# A helical minibinder against an Enterococcus PTS EIIA domain

The starting design was a 65-residue minibinder of three helices, which laid its second helix across the target, a PTS EIIA type-1 domain-containing protein from Enterococcus.

Target sequence: MFFNKKKKNETIYNPINGTLKELAQVSDPVFSEKMMGDGFAVIPKEGVLYSPVNGTVSSVFPTKHAVGITTKTGLDVLIHIGIDTVELNGAPFEIFVKEGDAVTPETQLATINLPLLAEKEKESDVMIIFTNMDAIKSIDLKITGDSLHATELGTVVTK

Starting design: LSEEMKEIVREAVEQAIKKGLFGLVAANLYALYYAKKRGFNISKYAEEIKKTAREIFEELLREMQ

Folding the sequences together gives this model.
Amino acid sequence: MFFNKKKKNETIYNPINGTLKELAQVSDPVFSEKMMGDGFAVIPKEGVLYSPVNGTVSSVFPTKHAVGITTKTGLDVLIHIGIDTVELNGAPFEIFVKEGDAVTPETQLATINLPLLAEKEKESDVMIIFTNMDAIKSIDLKITGDSLHATELGTVVTK
Amino acid sequence: LSEEMKEIVREAVEQAIKKGLFGLVAANLYALYYAKKRGFNISKYAEEIKKTAREIFEELLREMQ
């Protein structure tokens, strides 16, 4: 009889139809210099945001531009919508989840009003950030080209 | 950090908590954002800003007990 062992590998999915972008190419140094952690970005072509992981919603920011998710493997993920979008006080965003909700790569987290972001002159980059880097052993993601939501990008291994 | 930057970081963390965000991730994000908007060199001072944000966050948590 084998005991179940705690899973250490977390699969990461593309959360939004768009063009994958290395985090270093993001214009905001808060993200591109990894001040909040490592990760990637997507330039969205469509305004429907899904979860990048299987997990539980840990926070929904009151300004609706960011959502936190924690996985069973102990990975903390921040999804940050756009650059400097806290200033918009939620106007471009409708959030469909709340703290405590279970999510999968097929769960819609939010809609994004891309025309409004453009009108407000905000870059639409969606950042996926691993905020607890001390808990991470390795990150292996393929960040290239156009990608559909729920496409597997690779894995994060926790310590 | 300068006294001006420390005050900005405190206000940012307090704003996050007033909005119901009781997490270090939110504290760091708000602190970095507001320091950037005020024109401070966050590339140079990111770790000091996050350390200050953590200290303020922990202070405010103690006050809530």
């Amino acid at each position: 009889m084998f005991f179940n062992k705690k899973k250490k590998n977390e699969t990461i999915y593309n959360p939004i139809n768009g063009t994958l972008k290395e985090l270093a190419q993001v214009s905001d140094p808060v993200f591109s210099e990894k001040m909040m952690g490592d990760g990637f970005a997507v330039i969205p072509k469509e305004g429907v945001l899904y979860s990048p992981v299987n997990g539980t919603v840990s926070s929904v920011f009151p300004t609706k531009h960011a959502v936190g998710i924690t996985t069973k493997t102990g990975l903390d993920v921040l999804i940050h919508i756009g650059i400097d979008t806290v200033e918009l006080n939620g106007a471009p965003f409708e959030i469909f989840v709340k703290e405590g909700d279970a999510v999968t790569p097929e769960t819609q987290l939010a809609t994004i009003n891309l025309p409004l972001l453009a009108e407000k002159e905000k870059e639409s980059d969606v950042m996926i950030i691993f905020t607890n880097m001390d808990a991470i052993k390795s990150i292996d993601l393929k960040i290239t080209g156009d990608s559909l939501h729920a496409t597997e990008l690779g894995t994060v291994v926790t310590k | 950090l300068s006294e001006e930057m420390k005050e900005i970081v405190r206000e940012a963390v307090e704003q996050a908590i007033k909005k119901g965000l009781f997490g270090l991730v939110a504290a760091n994000l708000y602190a970095l954002y507001y320091a950037k908007k005020r024109g401070f060199n966050i590339s140079k001072y990111a770790e000091e800003i996050k350390k200050t944000a953590r200290e303020i966050f922990e202070e405010l948590l103690r006050e809530m007990q």

Binder residues Val25, Leu29 and Leu32 covered a largely nonpolar patch that included the target's Val30, Met35, Met36, Phe61 and Leu78. Further along the helix, Tyr33, Lys36 and Lys37 met an acidic rim formed by target Asp28, Asp84 and Glu87. The other helices and the loops added contacts around the edges.

All structures here were computed, and every statement about binding rests on a prediction for the interface, with nothing measured. Each mutant was made from, and compared with, the best design up to that point, called the reference.

## The nonpolar patch and the Phe61 edge

The first mutant combined L32F and R54K. Binder Leu32 lay against target Val30, Met35 and Met36, while Arg54, on helix 3, had no lasting contact with the target. Computed binding went up, and the mutant became the reference. Phe32 touched the same residues, and Lys54 stayed clear of the target. Aromatic rings often sit well against methionine, but the gain could not be assigned to either change alone.

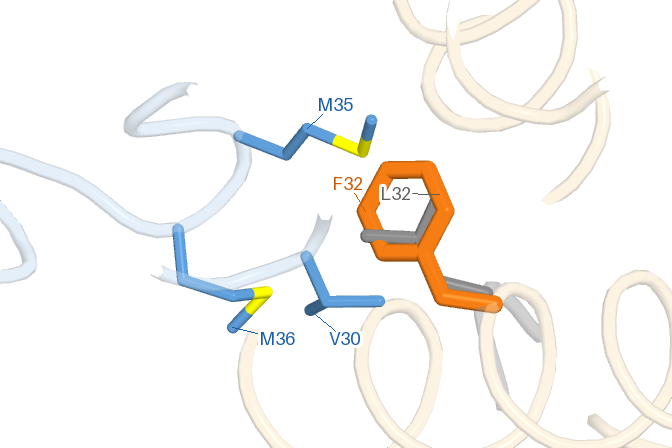
L32F beside target Val30, Met35 and Met36, with the old side chain gray, the new one orange and target residues blue. Here and below, any dashes link polar atoms that lie close in one sampled model; only those that persist from model to model count as bonds in the text.

K19R changed a helix 1 lysine that rested against target Pro62. It was predicted to weaken binding. Arg19 kept both the proline contact and the positive charge, so the contacts offered no explanation.

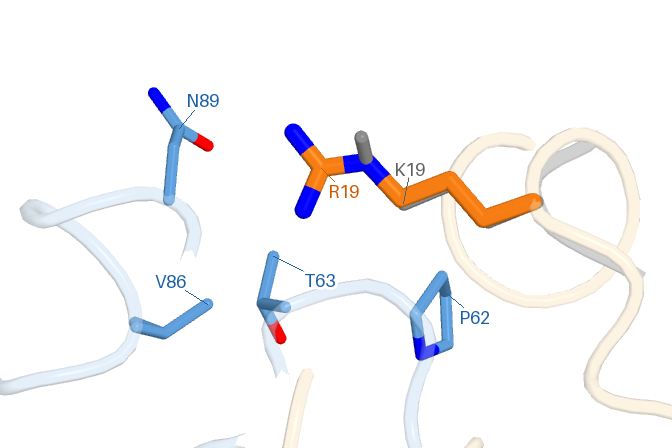
K19R near target Pro62, Thr63, Val86 and Asn89.

A26E put an acid in place of a small helix 2 residue touching target Phe61. Computed binding held about level, and the reference stayed. Glu26 still met the ring and added a hydrogen bond to target Ser59, which may only have repaid the cost of drawing a carboxylate partly out of water.

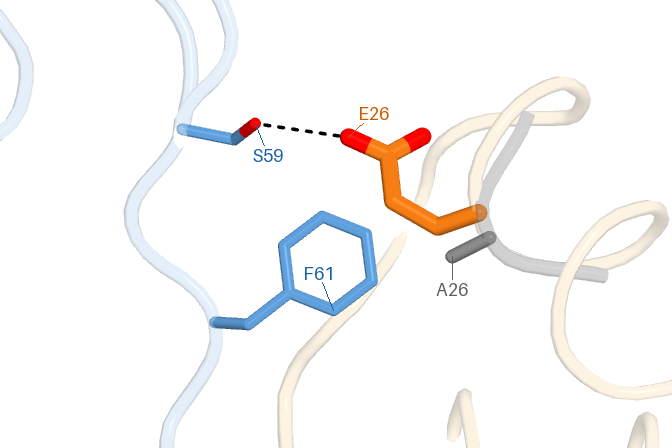
A26E with target Ser59 and Phe61.

One turn along, Y30E replaced a tyrosine that also leaned on target Phe61. Predicted binding was essentially unchanged, and Tyr30 was retained. Glu30 lost the Phe61 contact and only grazed target Val86, suggesting that this pairing of rings was dispensable.

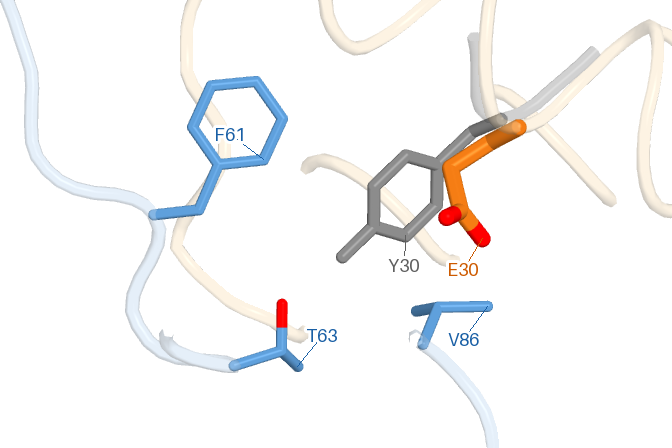
Y30E with target Phe61, Thr63 and Val86.

## Helix 2 and the acidic rim

K36H altered the binder lysine that formed salt bridges with target Asp28 and Asp84. Computed binding went down sharply. His36 made no persistent contact with the target. Being shorter than lysine and mostly uncharged at neutral pH, histidine probably could neither reach the aspartates nor balance their charge.

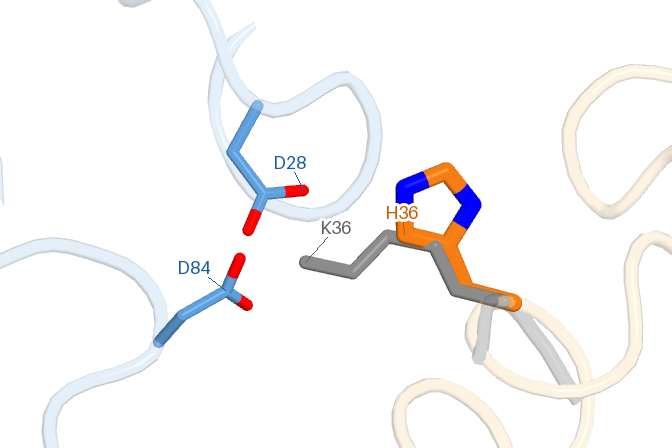
K36H with target Asp28 and Asp84.

L29V was paired with K50M. Binder Leu29 sat among target Met36, Phe61 and His80, and Lys50, on helix 3, donated a hydrogen bond to the backbone of target Met35. The pair was predicted to weaken binding greatly. Val29 no longer reached His80, and Met50, unable to donate that bond, merely brushed Met35. Binder Tyr30 gained a contact with target Val86, but Asn28 and Lys37 lost their target partners, Met36 and Glu87. An underfilled centre, the missing hydrogen bond or both could have been responsible.

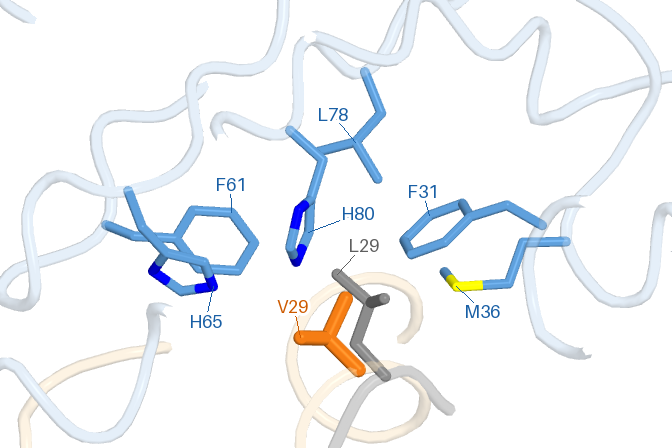
L29V among target residues including Met36, Phe61 and His80.

V25R and N28V changed the early part of helix 2, where Val25 touched target Leu78 and Thr131 and Asn28 touched target Met36. Computed binding went down. Arg25 formed hydrogen bonds with target Ser58 and Thr131 but left Leu78, while Val28 remained against Met36. The polar bonds may have been a poor trade for nonpolar packing, although a valine at 28, less suited to a helix, could also have contributed.

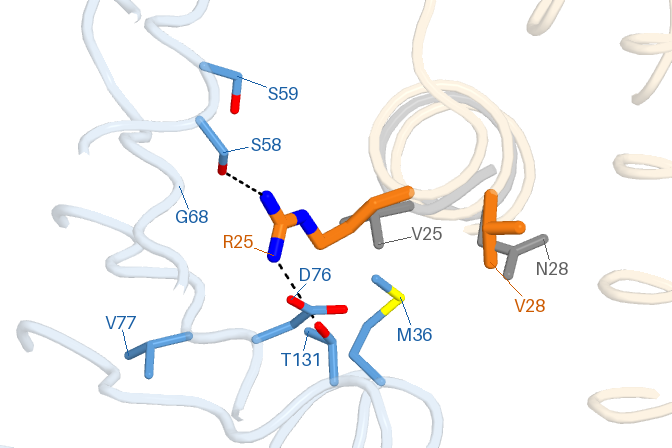
V25R and N28V with target residues including Met36, Ser58 and Thr131.

F32V and K37I replaced the binder's ring over target Val30, Met35 and Met36 and its salt bridge to target Glu87. Predicted binding fell steeply. The binder could not be placed reliably on the target, leaving no new contacts to interpret. Valine may have been too short to cover the methionines, but its effect was not separated from that of Ile37.

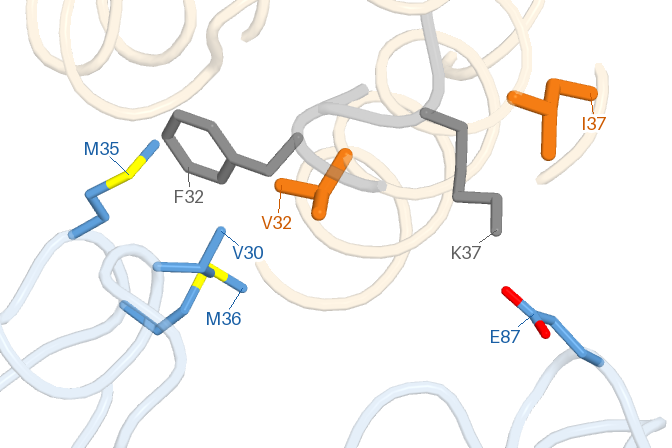
F32V and K37I with target Val30, Met35, Met36 and Glu87.

Y33S removed a binder ring that lay along target Asp84, Val86 and Glu87 and hydrogen-bonded to the last of these. Computed binding stayed about the same, and the change was not kept. Ser33 made only glancing contact with Val86, and the bridge from binder Lys37 to Glu87 disappeared too. These bonds to Glu87 apparently added little, perhaps because water competed for them.

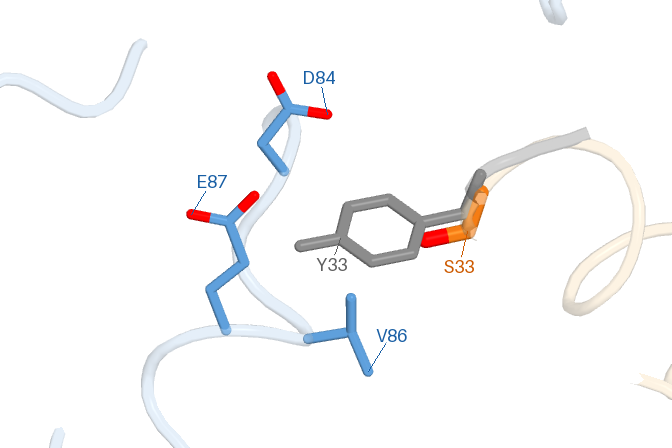
Y33S with target Asp84, Val86 and Glu87.

The next mutant carried V25H and L29I. Binder Val25 had contacted target Leu78 and Thr131, and Leu29 had contacted target Met36, Phe61 and His80. Together the changes were predicted to weaken binding severely. No dependable bound arrangement emerged. A polar ring at 25 or a side chain branching close to the backbone at 29 might each have fitted the nonpolar surface poorly.

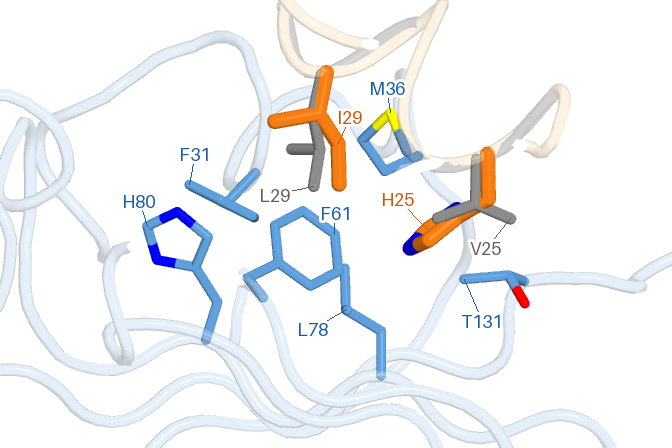
L29I and V25H overlaid on the reference pose, with target Phe31, Met36, Phe61, Leu78, His80 and Thr131.

N28A shortened the binder asparagine lying against target Met36. Computed binding dropped. Ala28 still touched the methionine, so the cause was not evident from the contacts, though a lone methyl group may have covered it less fully.

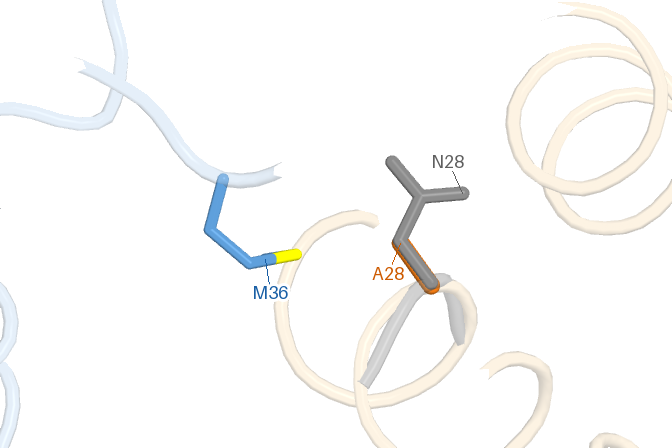
N28A beside target Met36.

Y33R and K37T changed both binder partners of target Glu87: the tyrosine, which also touched Asp84 and Val86, and the salt-bridging lysine. The prediction for binding hardly moved, and the reference stood. Arg33 lay against Val86, while Thr37 had no regular partner. As with Y33S, the bonds to Glu87 seemed expendable. This also made Val32 the likelier cause of the loss with F32V and K37I, although isoleucine at 37 was never tried alone.

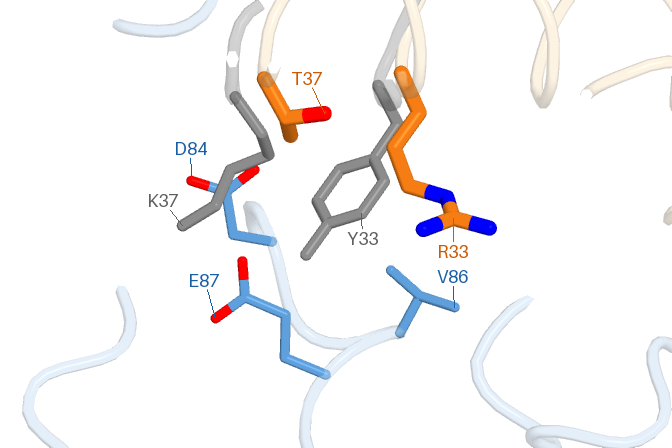
Y33R and K37T with target Asp84, Val86 and Glu87.

## The methionine patch and its flanks

Y30F removed just the hydroxyl from the binder tyrosine next to target Phe61. Computed binding went down by a wide margin. The binder was modelled in a different pose, with Phe30 on target Val30, Met35 and Met36, the surface previously covered by Phe32. Since glutamate had been tolerated at 30, the hydroxyl itself was unlikely to be essential. A wholly nonpolar side chain there may instead have encouraged a competing, poorer placement.

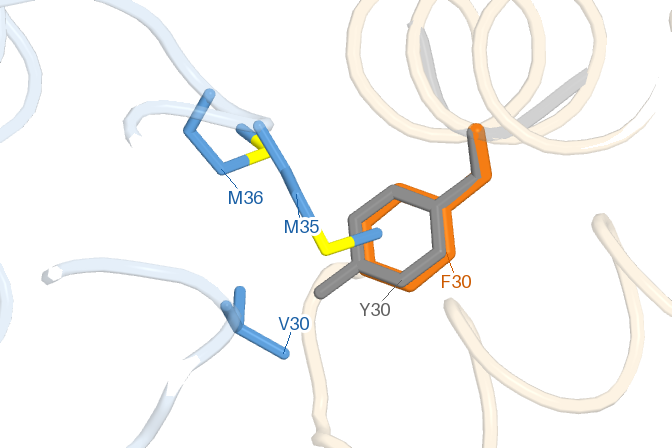
Y30F with the reference binder overlaid on the mutant's pose, beside target Val30, Met35 and Met36.

F32I exchanged the binder ring on target Val30, Met35 and Met36 for a branched aliphatic side chain. It was predicted to weaken binding drastically, and the binder's position became uncertain. Isoleucine, like valine, branches at the beta carbon, and that shape may have covered the patch less well than leucine or phenylalanine, which carry their bulk further out.

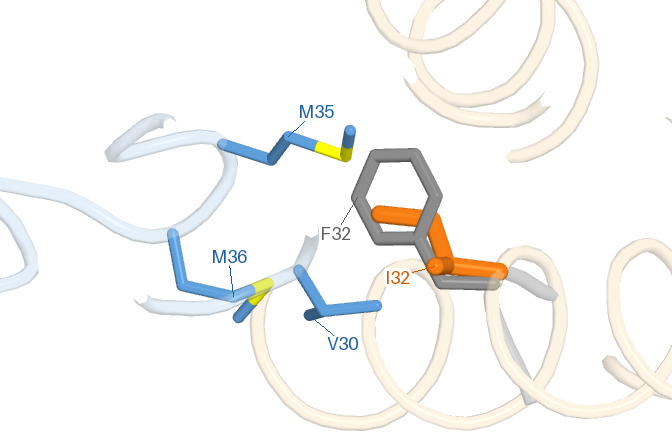
F32I overlaid on the reference pose, with target Val30, Met35 and Met36.

F32L and K36R changed that same ring together with the binder lysine bridging target Asp28 and Asp84. Computed binding fell far below that of the reference. The contacts did not show why: Leu32 kept the ring's partners, and Arg36 retained both salt bridges while also touching target Pro29. Arginine's broad charged group may have suited the aspartates less well than lysine's compact one, but this mutant alone could not separate the changes.

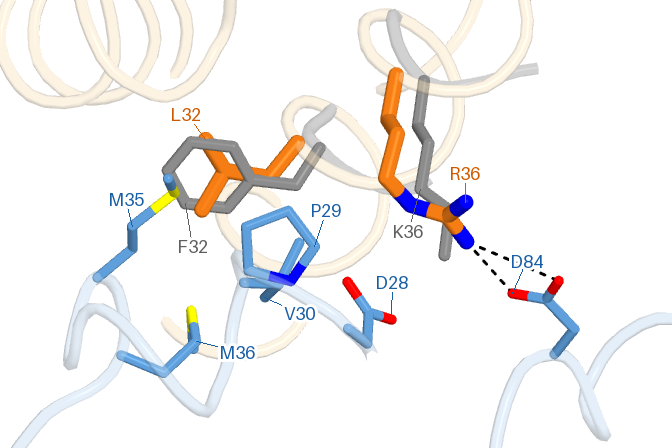
F32L and K36R with target Asp28, Pro29, Val30, Met35, Met36 and Asp84.

K19E reversed the charge of the helix 1 residue resting on target Pro62. The change was predicted to strengthen binding, and it joined L32F and R54K in the new reference. Glu19 touched the same proline and gained no new partner. With glutamate ahead of lysine and arginine behind it, a longer-range electrostatic effect, possibly within the binder itself, was plausible but unproven.

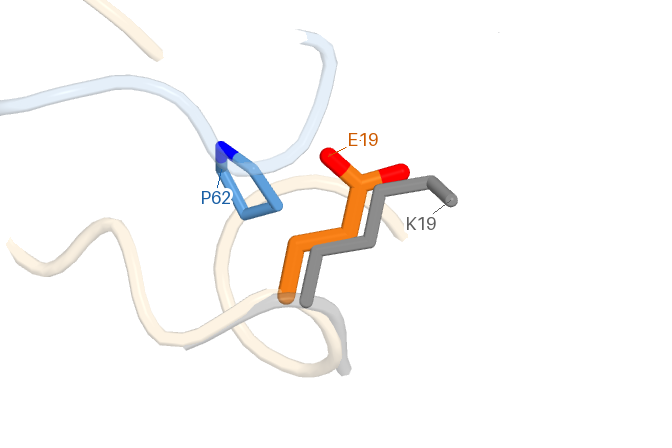
K19E beside target Pro62.

F32L was then made alone, restoring the starting residue where Phe32 met target Val30, Met35 and Met36. Computed binding was much the same, and Phe32 stayed in the reference. Leucine reached the same residues and seemed to serve about equally well. That pointed to K36R as the likely source of the earlier paired loss and left the first mutant's gain unassigned, with the caveat that Glu19 was now present.

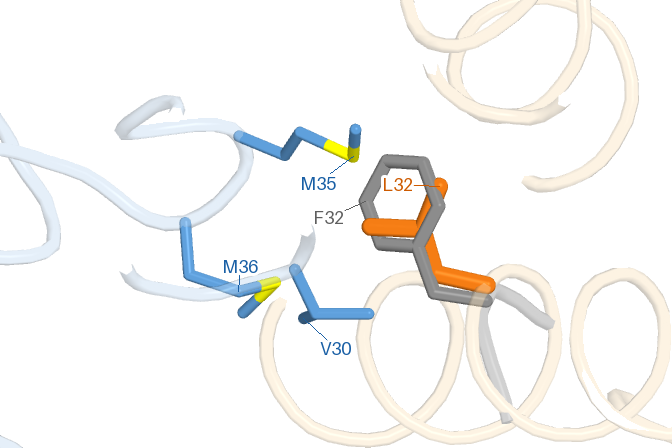
F32L with target Val30, Met35 and Met36.

Y30M was combined with S43H. Binder Tyr30 touched target Phe61, and Ser43, in the loop before helix 3, hydrogen-bonded to target Glu33. Computed binding went down heavily. Met30 only skimmed target Val86, His43 kept the hydrogen bond while lying against target Pro29 and Glu33, and binder Glu19 lost touch with Pro62. The bulkier loop residue may have shifted the binder, or a nonpolar residue at 30 may again have been unfavorable.

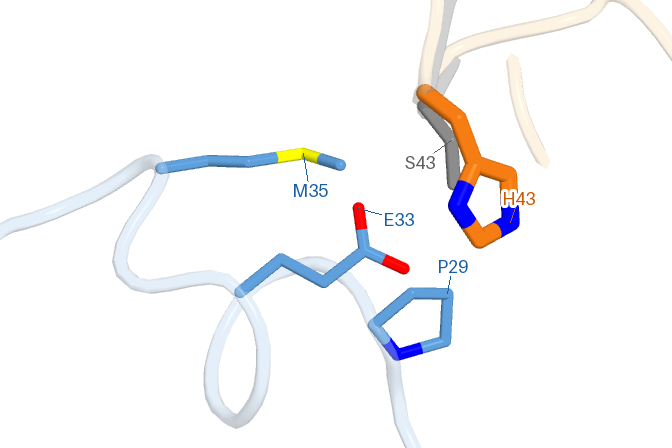
S43H with target Pro29, Glu33 and Met35.

## The whole interface

The best design overall was the K19E mutant, which also carried L32F and R54K. Its computed binding was far above that of the start, and its interface was predicted with confidence, although the contacts were nearly the same.

Final design: LSEEMKEIVREAVEQAIKEGLFGLVAANLYAFYYAKKRGFNISKYAEEIKKTAKEIFEELLREMQ

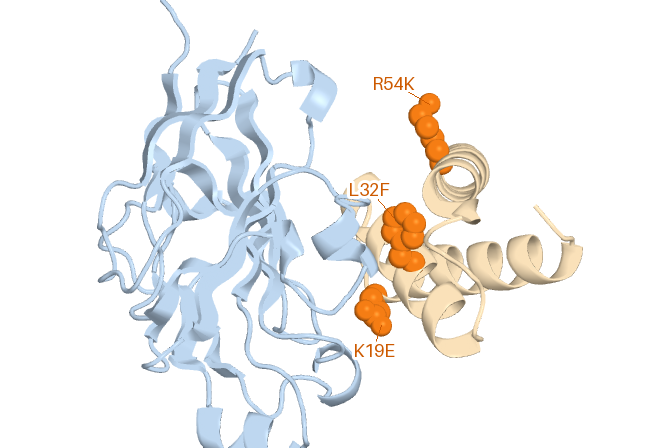
The final complex, with the target pale blue, the binder pale orange and the side chains from K19E, L32F and R54K as orange spheres.

Against this target, the predictions favored a helix that covered the nonpolar patch and placed a lysine at binder position 36 to meet target Asp28 and Asp84. Histidine was a poor substitute there, and arginine probably was too. Position 32 called for phenylalanine or leucine over target Val30, Met35 and Met36, with beta-branched residues best avoided. Binder Asn28 was preferred to alanine. Val25, Leu29, Ser43 and Lys50 also looked worth keeping, though each was changed only as part of a pair.

At the edges, the predictions favored glutamate over a basic residue at binder position 19. Position 30 accepted tyrosine or glutamate, whereas phenylalanine, and possibly methionine, carried a large cost. Positions 26, 33 and 37 tolerated the polar replacements tried, and neither adding a hydrogen bond to target Ser59 nor giving up the bonds to target Glu87 made an appreciable difference to computed binding.